A binder for this site on methionine aminopeptidase from Chloroflexota faces a problem of mixed chemistry. The surface is mostly loops, with a little strand, and its aromatic and aliphatic side chains lie among charged groups and exposed backbone. A partner has to cover the greasy parts without stranding polar groups that would otherwise bond to water.

The target sequence is: MVTRKSRREIEQMRRAGRLVAEVLALVESELKPGVSTAHLDRVAEAHIRKGGGTPSFKGYPGINPRRPFPASLCISIDDEIVNGIPGERAIREGQVISVDAGAIVGGWHGDAAQTFFVGEPPPAVRDLIETTRAAMMAGIAAALPGNHIDDISAAVEDVAKSRGYGVIRQFVGHGIGTQMHEEPQVPNYRTGRRGRKLEPGLCLAIEPMFTLGSYEAHVLDDDWTVATVDGSLAAHFEHSIALTDNGPEILTTV

The starting design, a 65-residue minibinder, is: SDEVEEEILRLISAMMGRGWLLKHMDEGFFFESLLRRNGGDPKKALKRLKKIVKEYEEIAEEKKR

Backbone model:
């Protein structure tokens, strides 16, 4: 069930990854007070389609079969961890904005996310955002041939533990390829099992989600948005990577 | 309670195997979310889940045509 991608297939995934990276950069440039999350979504979708892709998330099945994901981006604000639906809400000064983008190019997926702050973050919020990004990078650094999935998970968890942040357990990193979510799962915490051995050709999304408080989460009434139960701010970072003979390569970059 | 909860988990696992649920979502979290939406009542949660499965079956049949 776990697939190893050829060099040719990884090259296709680089194209999808580059497009996703371009989308996140474009969203960052448009992210300012007064802009609606629906506007950011429209800009992103237009860029995906102009680049020869289609949005991975639009139409994706969820917990309610009659409410597939309706947008191209997930935009999650403040205590919303993931899967926020773009809409009429306007961006405001002082918000934590997590943006997740996915694109399909030639049948291959790219998937990435980044957390932004609107304005100058207070020190605690800056630390949450920077630590979450650092955890993603630590997980990527641990994605070496010969290691196992749990080595990635441990590297991510250890960064959070050094700060005392909540580590989201309810959603995990994953394989990626011709499906957005493939085996294996890549938890953001140690499981006590080594997991799949890491081999060249394996493609993974590593996506830590940290909170200022508890990891407890719940799905909102829109059937998609996942938020912290205690109202803590959350941050989310993600890259799609390919394992090569020389170690991990980030696919979701320009 | 135990028998109903076991059936819920069995159906969730079957849905994941059919590609009807997010593979990166924890099965326990889906179960907890289903319970919360149904007043913490496993019997109501199971009834809702059976409806979800039926709706996905209908969607799958529509795509075959």
């Amino acid at each position: 069930m776990v697939t190893r991608k050829s060099r040719r297939e990884i090259e296709q995934m680089r194209r999808a990854g580059r497009l996703v990276a371009e989308v996140l950069a474009l969203v960052e440039s448009e992210l300012k007070p007064g802009v609606s999350t629906a506007h950011l979504d429209r800009v992103a979708e237009a860029h995906i389609r102009k680049g020869g892709g289609t949005p991975s998330f639009k139409g994706y099945p969820g917990i309610n079969p009659r409410r597939p994901f309706p947008a191209s981006l997930c935009i999650s604000i403040d205590d919303e961890i993931v899967n926020g639906i773009p809409g009429e809400r306007a961006i405001r000064e002082g918000q934590v904005i997590s943006v997740d983008a996915g694109a399909i190019v030639g049948g291959w997926h790219g998937d990435a996310a980044q957390t932004f702050f609107v304005g100058e973050p207070p020190p605690a919020v800056r630390d949450l955002i920077e630590t979450t990004r650092a955890a993603m990078m630590a997980g990527i650094a641990a994605a070496l041939p010969g290691n196992h999935i749990d080595d990635i998970s441990a590297a991510v968890e250890d960064v959070a533990k050094s700060r005392g942040y909540g580590v989201i357990r309810q959603f995990v990193g994953h394989g990626i390829g011709t499906q957005m979510h493939e085996e294996p799962q890549v938890p953001n915490y140690r499981t006590g099992r080594r997991g799949r051995k890491l081999e060249p050709g394996l493609c993974l999304a590593i996506e830590p989600m940290f909170t200022l408080g508890s990891y407890e989460a719940h799905v909102l009434d829109d059937d998609w948005t996942v938020a912290t139960v205690d109202g803590s701010l959350a941050a989310h970072f993600e890259h799609s990577i390919a394992l090569t003979d020389n170690g991990p390569e980030i696919l979701t970059t320009v | 309670s135990d028998e109903v909860e076991e059936e819920i988990l069995r159906l969730i696992s079957a849905m994941m195997g059919r590609g009807w649920l997010l593979k990166h979502m924890d099965e326990g979290f889906f179960f907890e979310s289903l319970l919360r939406r149904n007043g913490g009542d496993p019997k109501k949660a199971l009834k809702r889940l059976k409806k979800i499965v039926k709706e996905y079956e209908e969607i799958a049949e529509e795509k075959k045509r």

All structures and binding outcomes here come from computation, and none has been measured. Each step makes one or more replacements in the running best, which at first is the starting design.

## Step 1: Position 34

I need a binder at least as good as the running best. Does Leu34Tyr clear that bar? No, it is predicted to fall short.

Binder Leu34, in helix 2, has no steady contact with the target, yet with tyrosine there the complex cannot be modelled with confidence. The larger, more polar ring may disturb the binder's own packing, though the contacts cannot show this.

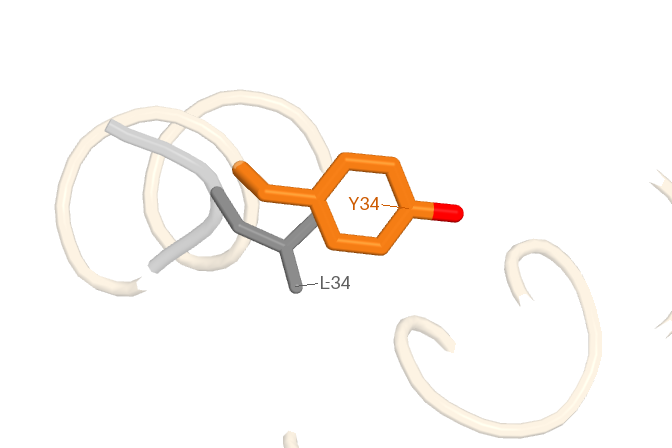
Leu34Tyr, with the old side chain in gray and the new in orange; target residues, blue in these close-ups, are too distant to be drawn here. Here and below, any dashes link polar atoms that lie close in one sampled model; a bond that most other predictions lack is treated as absent in the text.

## Step 2: Position 20

I'm worried Trp20Leu might wreck binding. Should I be? Some worry is justified, as binding is predicted to worsen.

Trp20, in the binder loop after helix 1, only grazes target Pro61 and Gly62, and leucine makes no steady contact. So small a loss hardly explains the result. Perhaps the large ring helps support the loop.

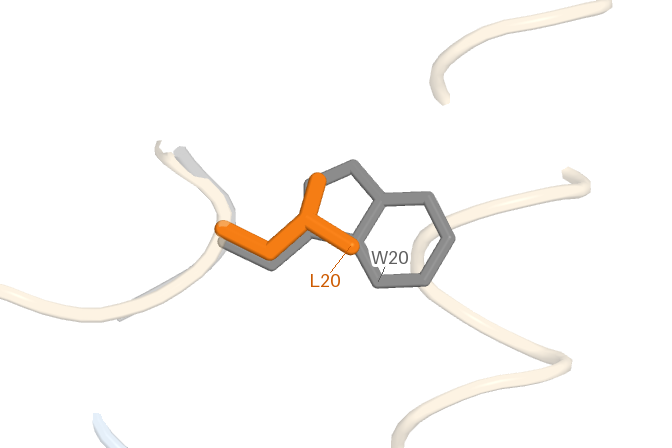
Trp20Leu, with no target residue near enough to be drawn.

## Step 3: Position 56

Where does Tyr56Glu land relative to the running best? Below it in predicted binding.

From binder helix 3, Tyr56 rests against target Pro61 and Pro65 and hydrogen-bonds to the backbone of Gly62. Glutamate keeps only the Pro65 contact, and binder Leu22 also loses target Tyr60. A carboxylate is probably a poor substitute because it offers neither a flat face for the prolines nor a hydrogen-bond donor.

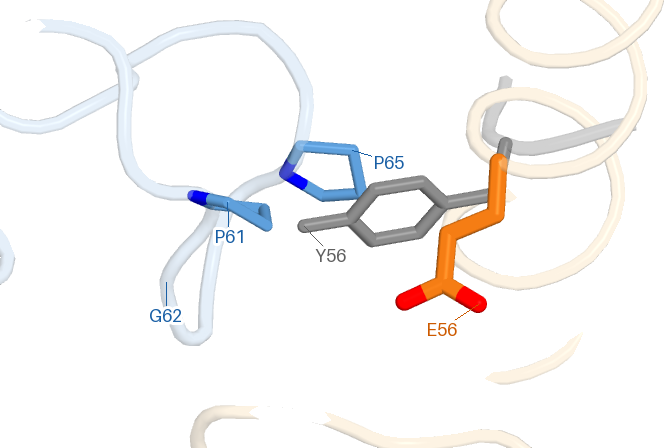
Tyr56Glu beside target Pro61, Gly62 and Pro65.

## Step 4: Positions 19 and 21

Does Gly19Val together with Leu21Pro at least match the running best? Yes, the pair is predicted to surpass it.

Binder Gly19, in helix 1, brushes target Pro61, whereas valine has no steady contact. In the loop, Leu21 only skims target Gly62, but Pro21 lies against target Tyr60 and Pro61 and makes a backbone hydrogen bond to Tyr60. Binder Leu22 also gains contact with target Gly62.

Proline restricts the backbone and may hold the loop in a shape that fits. Neither replacement is tried alone, however, so the credit belongs to the pair. Both are carried forward.

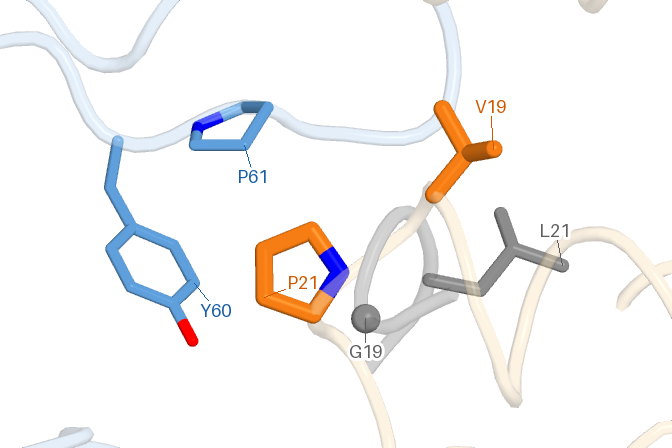
Leu21Pro and Gly19Val near target Tyr60 and Pro61, with the old binder laid onto the new pose.

## Step 5: Position 56 again

Should I fear for binding if Tyr56Glu is made in the new running best? Yes, predicted binding is much worse.

Binder Tyr56 still meets target Pro61, Pro65 and the Gly62 backbone, and with glutamate no reliable bound arrangement emerges. The altered loop evidently does not make up for losing this tyrosine.

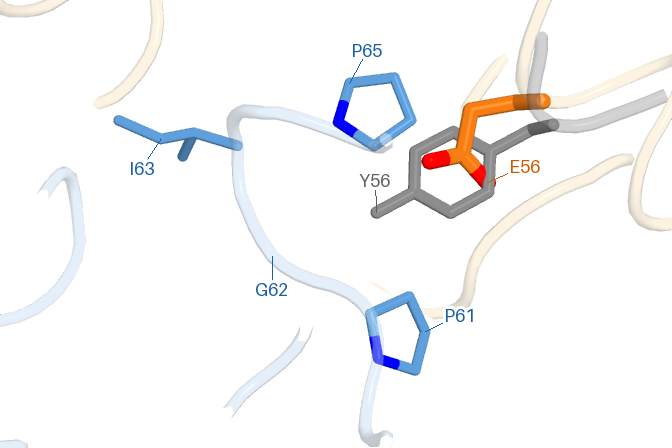
Tyr56Glu near target Pro61, Gly62, Ile63 and Pro65.

## Step 6: Positions 55 and 56

Where does Glu55Leu with Tyr56Phe stand against the running best? Far below it, the prediction says.

Binder Glu55, in helix 3, lies against target Pro65 and Arg66. Leucine removes a negative charge beside that arginine, while phenylalanine keeps the ring at 56 but lacks the hydroxyl to bond with target Gly62. The variant's placement is uncertain, and either loss could be responsible.

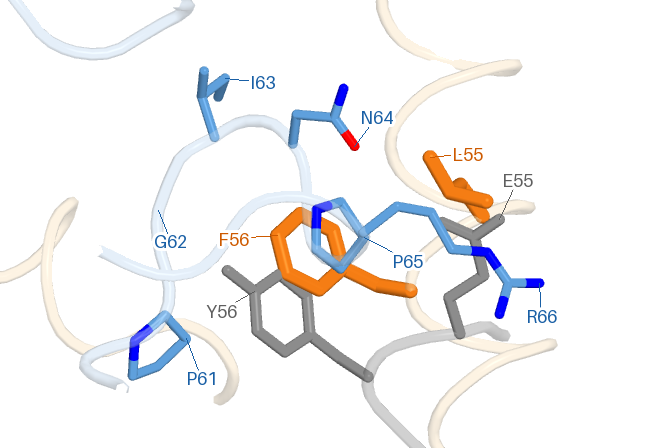
Tyr56Phe and Glu55Leu along the target loop from Pro61 to Arg66.

## Step 7: Positions 33 and 36

Is a design with Ser33Lys and Arg36Leu as good as the running best? No, it is expected to fall far short.

In binder helix 2, Ser33 lightly touches target Val219, and Arg36 does the same with target His218. The variant yields no trustworthy model of the complex. A long, charged lysine may fit badly beside the valine, but its effect cannot be separated from the loss of the arginine.

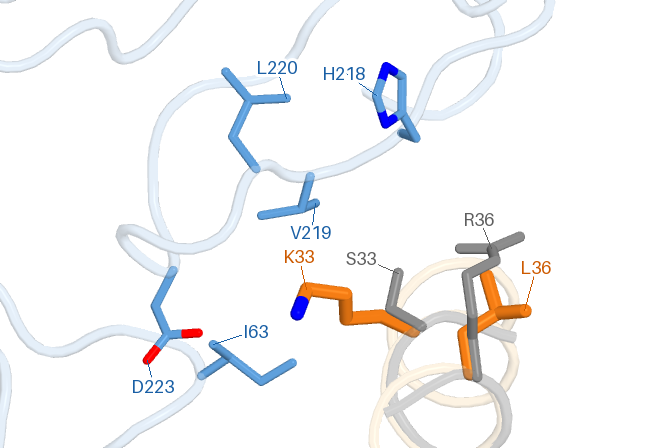
Ser33Lys and Arg36Leu near target Ile63, His218, Val219, Leu220 and Asp223.

## Step 8: Positions 21 and 52

Might Pro21Tyr with Ile52Arg damage binding? Yes, a large drop is predicted.

The binder gives up the proline that fits against target Tyr60 and Pro61. It also swaps the helix 3 isoleucine on target Pro65 for a positive charge, not far from target Arg66. Either a looser loop or a misplaced charge could do the harm, and the modelled complex is too uncertain to say which.

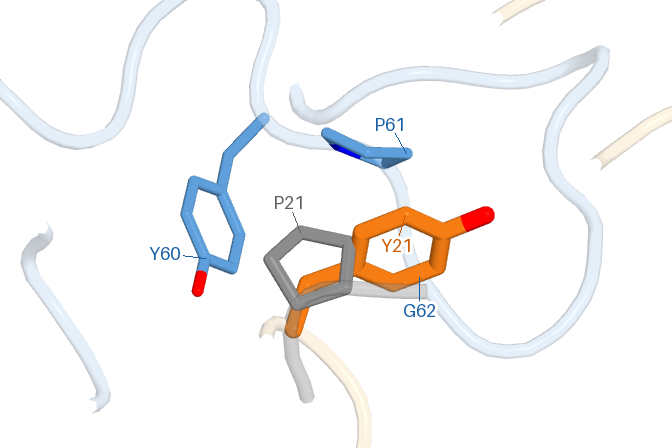
Pro21Tyr, one of the two replacements, beside target Tyr60, Pro61 and Gly62.

## Step 9: Position 24

How does His24Arg compare with the running best? The two are on par in predicted binding.

His24, in the binder loop, nestles among target Phe171, Val172, His174 and His181. It hydrogen-bonds to His181 and pairs backbone to backbone with Val172. Arginine keeps the backbone bond and the aromatic neighbours, but trades the Val172 packing and His181 bond for a salt bridge with target Glu207. The gains and losses seem to cancel, and His24 stays.

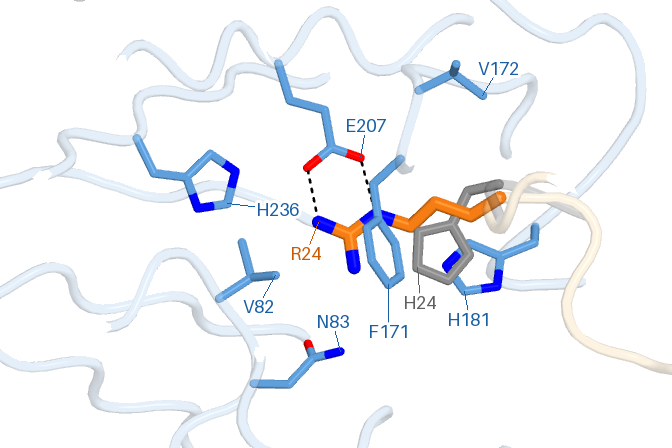
His24Arg among target Phe171, Val172, His181 and Glu207.

## Step 10: Position 33

I want to lose no ground. Does Ser33Thr meet that standard? Yes, and it is predicted to improve on the running best.

Where binder Ser33 only just reaches target Val219, threonine sits properly against it. The extra methyl group probably fills a small nonpolar gap while the hydroxyl is retained. Thr33 is carried forward.

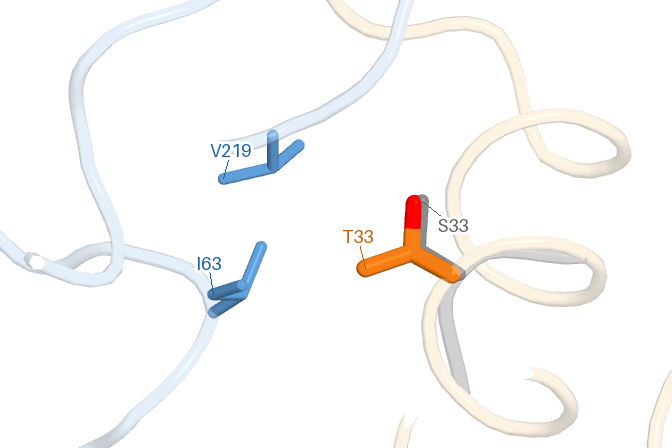
Ser33Thr beside target Ile63 and Val219.

## Step 11: Position 16

Is Met16Phe a threat to binding? No, the prediction leaves it about where it is.

Neither side chain at this position in binder helix 1 makes steady contact with the target, so the ring appears to have nothing to add. Met16 remains.

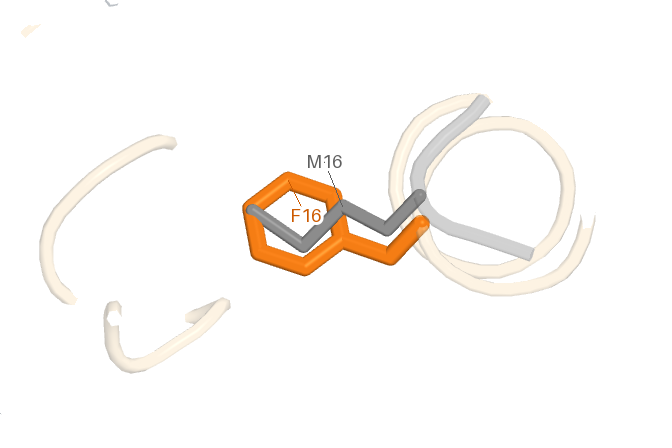
Met16Phe, with no target residue close enough to appear.

## Step 12: Positions 25 and 37

Where does Met25His with Arg37Glu rank beside the running best? Far beneath it in expected binding.

Met25, in the binder loop, lies between target Ile63 and Phe171. Arg37, in helix 2, hydrogen-bonds to the backbone of target Val219 and Leu220 and forms a salt bridge with Asp223. The variant finds no convincing position on the target. Histidine brings polarity to a greasy spot, and glutamate would face a like charge, so both are plausible causes.

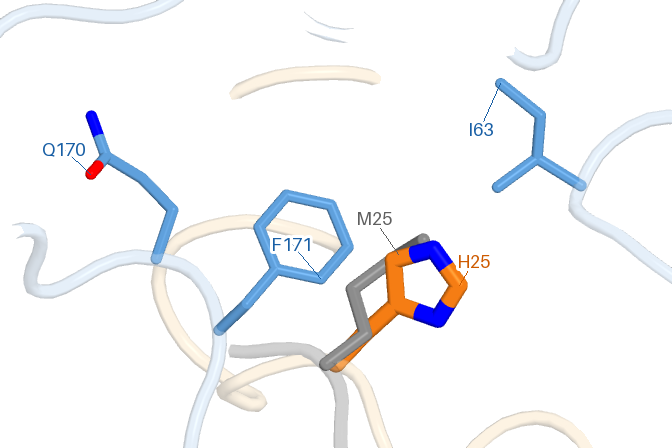
Met25His, one of the two replacements, near target Ile63, Gln170 and Phe171.

## Step 13: Position 25

Can Met25Pro hold the level of the running best? No, it misses by a wide margin in the prediction.

Proline keeps the contact with target Phe171 but loses Ile63. Nearby, binder Lys23 loses its packing against target His181 and Glu182 and its backbone hydrogen bond to Gln185. New contacts, including binder Trp20 with target Tyr60 and a salt bridge from binder Glu58 to target Arg66, do not compensate. The position seems to need a long, flexible, nonpolar side chain, and proline may also distort the loop.

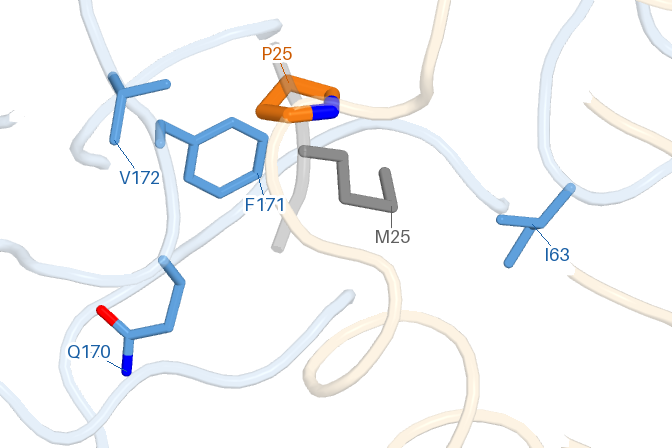
Met25Pro near target Ile63, Gln170, Phe171 and Val172.

## Step 14: Position 52

I'm uneasy about what Ile52Tyr might do to binding. Need I be? No, it is predicted to enhance it.

Binder Ile52 touches target Pro65, while tyrosine covers both Asn64 and Pro65. Elsewhere, binder Pro21 gains a backbone hydrogen bond to target His181, and binder Tyr56 gains a bond to the backbone of target Ile63. The broader ring may settle helix 3 against this target loop and help seat other parts of the interface. Tyr52 is carried forward.

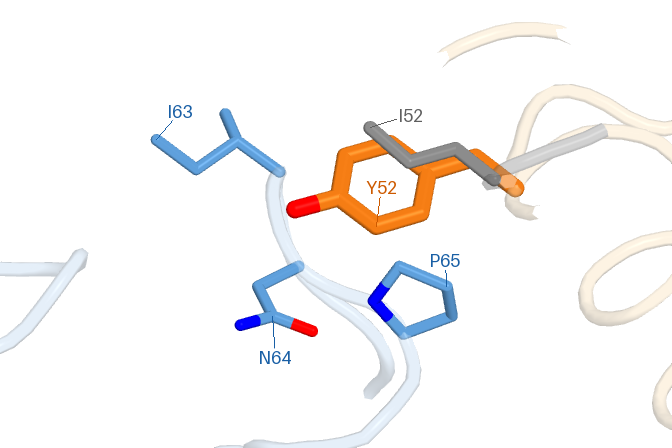
Ile52Tyr beside target Ile63, Asn64 and Pro65.

## Step 15: Positions 16 and 26

Where does Met16Phe with Asp26Leu fall relative to the running best? Under it, by the computed estimate.

Binder position 16 again has no steady contact. In the binder loop, Leu26 keeps the aspartate's packing and backbone bond with target Gln170 and also reaches Val172. Binder Phe29 gains target Val226, but binder His24 loses its packing on Val172 and binder Leu22 loses target Ile63.

Met16Phe made little difference on an earlier design, so suspicion falls on Leu26, which may nudge the loop out of place.

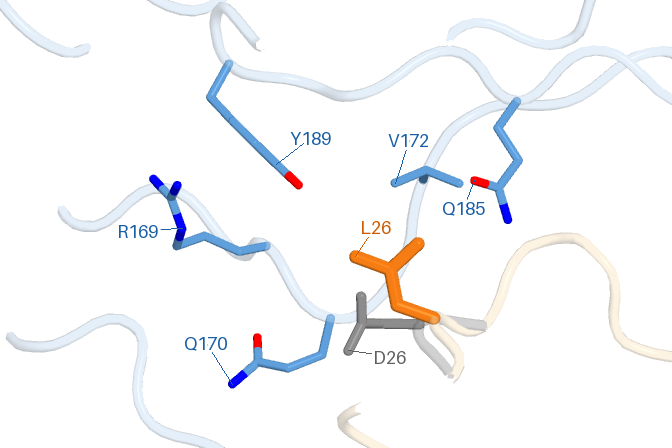
Asp26Leu, one of the two replacements, near target Arg169, Gln170 and Val172.

## Step 16: Positions 26 and 37

Does Asp26Leu with Arg37Lys measure up to the running best? No, its predicted binding is weaker.

Leu26 again reaches target Val172, with the same changes at binder Leu22, His24 and Phe29. Binder Lys37 keeps the salt bridge to target Asp223 and the bond to the Leu220 backbone, and it touches Ile63, but it drops the Val219 bond. Binder Pro21 also loses its bond to target His181.

The repeated pattern suggests that Leu26 displaces useful contacts, although it is never tried alone and the lysine may contribute.

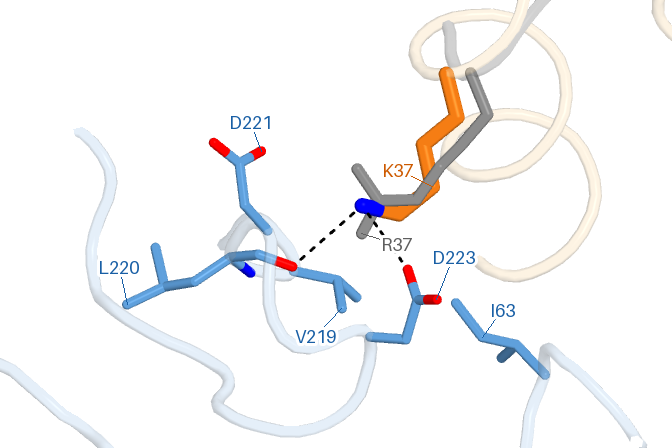
Arg37Lys, one of the two replacements, near target Ile63, Val219, Leu220 and Asp223.

## The resulting design

The best design overall carries Gly19Val, Leu21Pro, Ser33Thr and Ile52Tyr. It is predicted to bind far better than the starting design, and its interface is modelled with confidence.

Its sequence is: SDEVEEEILRLISAMMGRVWPLKHMDEGFFFETLLRRNGGDPKKALKRLKKYVKEYEEIAEEKKR

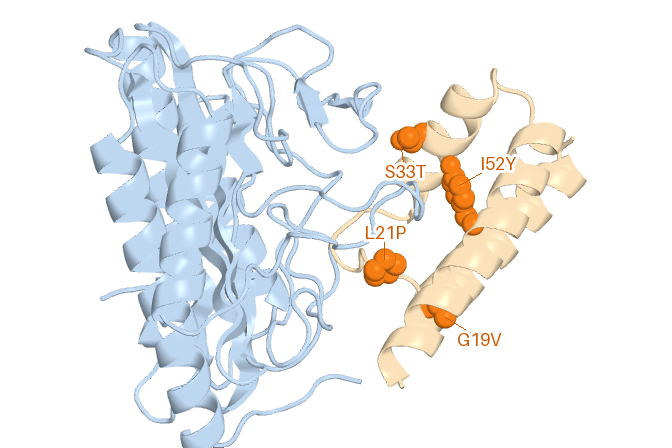
The whole final complex, with the target in pale blue, the binder in pale orange and the side chains that differ from the start as orange spheres.

## What this target wants

Along the target loop from Tyr60 to Arg66, the predictions favor rings: binder Pro21, introduced with Val19, and tyrosines at 52 and 56, the latter bonding to exposed backbone. Binder Leu22 and Phe30 add nonpolar cover, and Glu55 pairs with target Arg66.

Around target Phe171 and His181, they favor an undisturbed binder loop, with backbone bonds from positions 23, 24 and 26. Histidine or arginine serves at 24, methionine at 25 spans target Ile63 and Phe171, and aspartate is the safer choice at 26.

Near target Val219, they favor compact threonine at binder position 33, alongside Phe29, and arginine at 37 to engage the target backbone and Asp223.

The predictions argue against glutamate at binder position 56, proline at 25 and, less certainly, leucine at 26. They also favor keeping binder Trp20 and Leu34, since a residue with little or no target contact can still matter.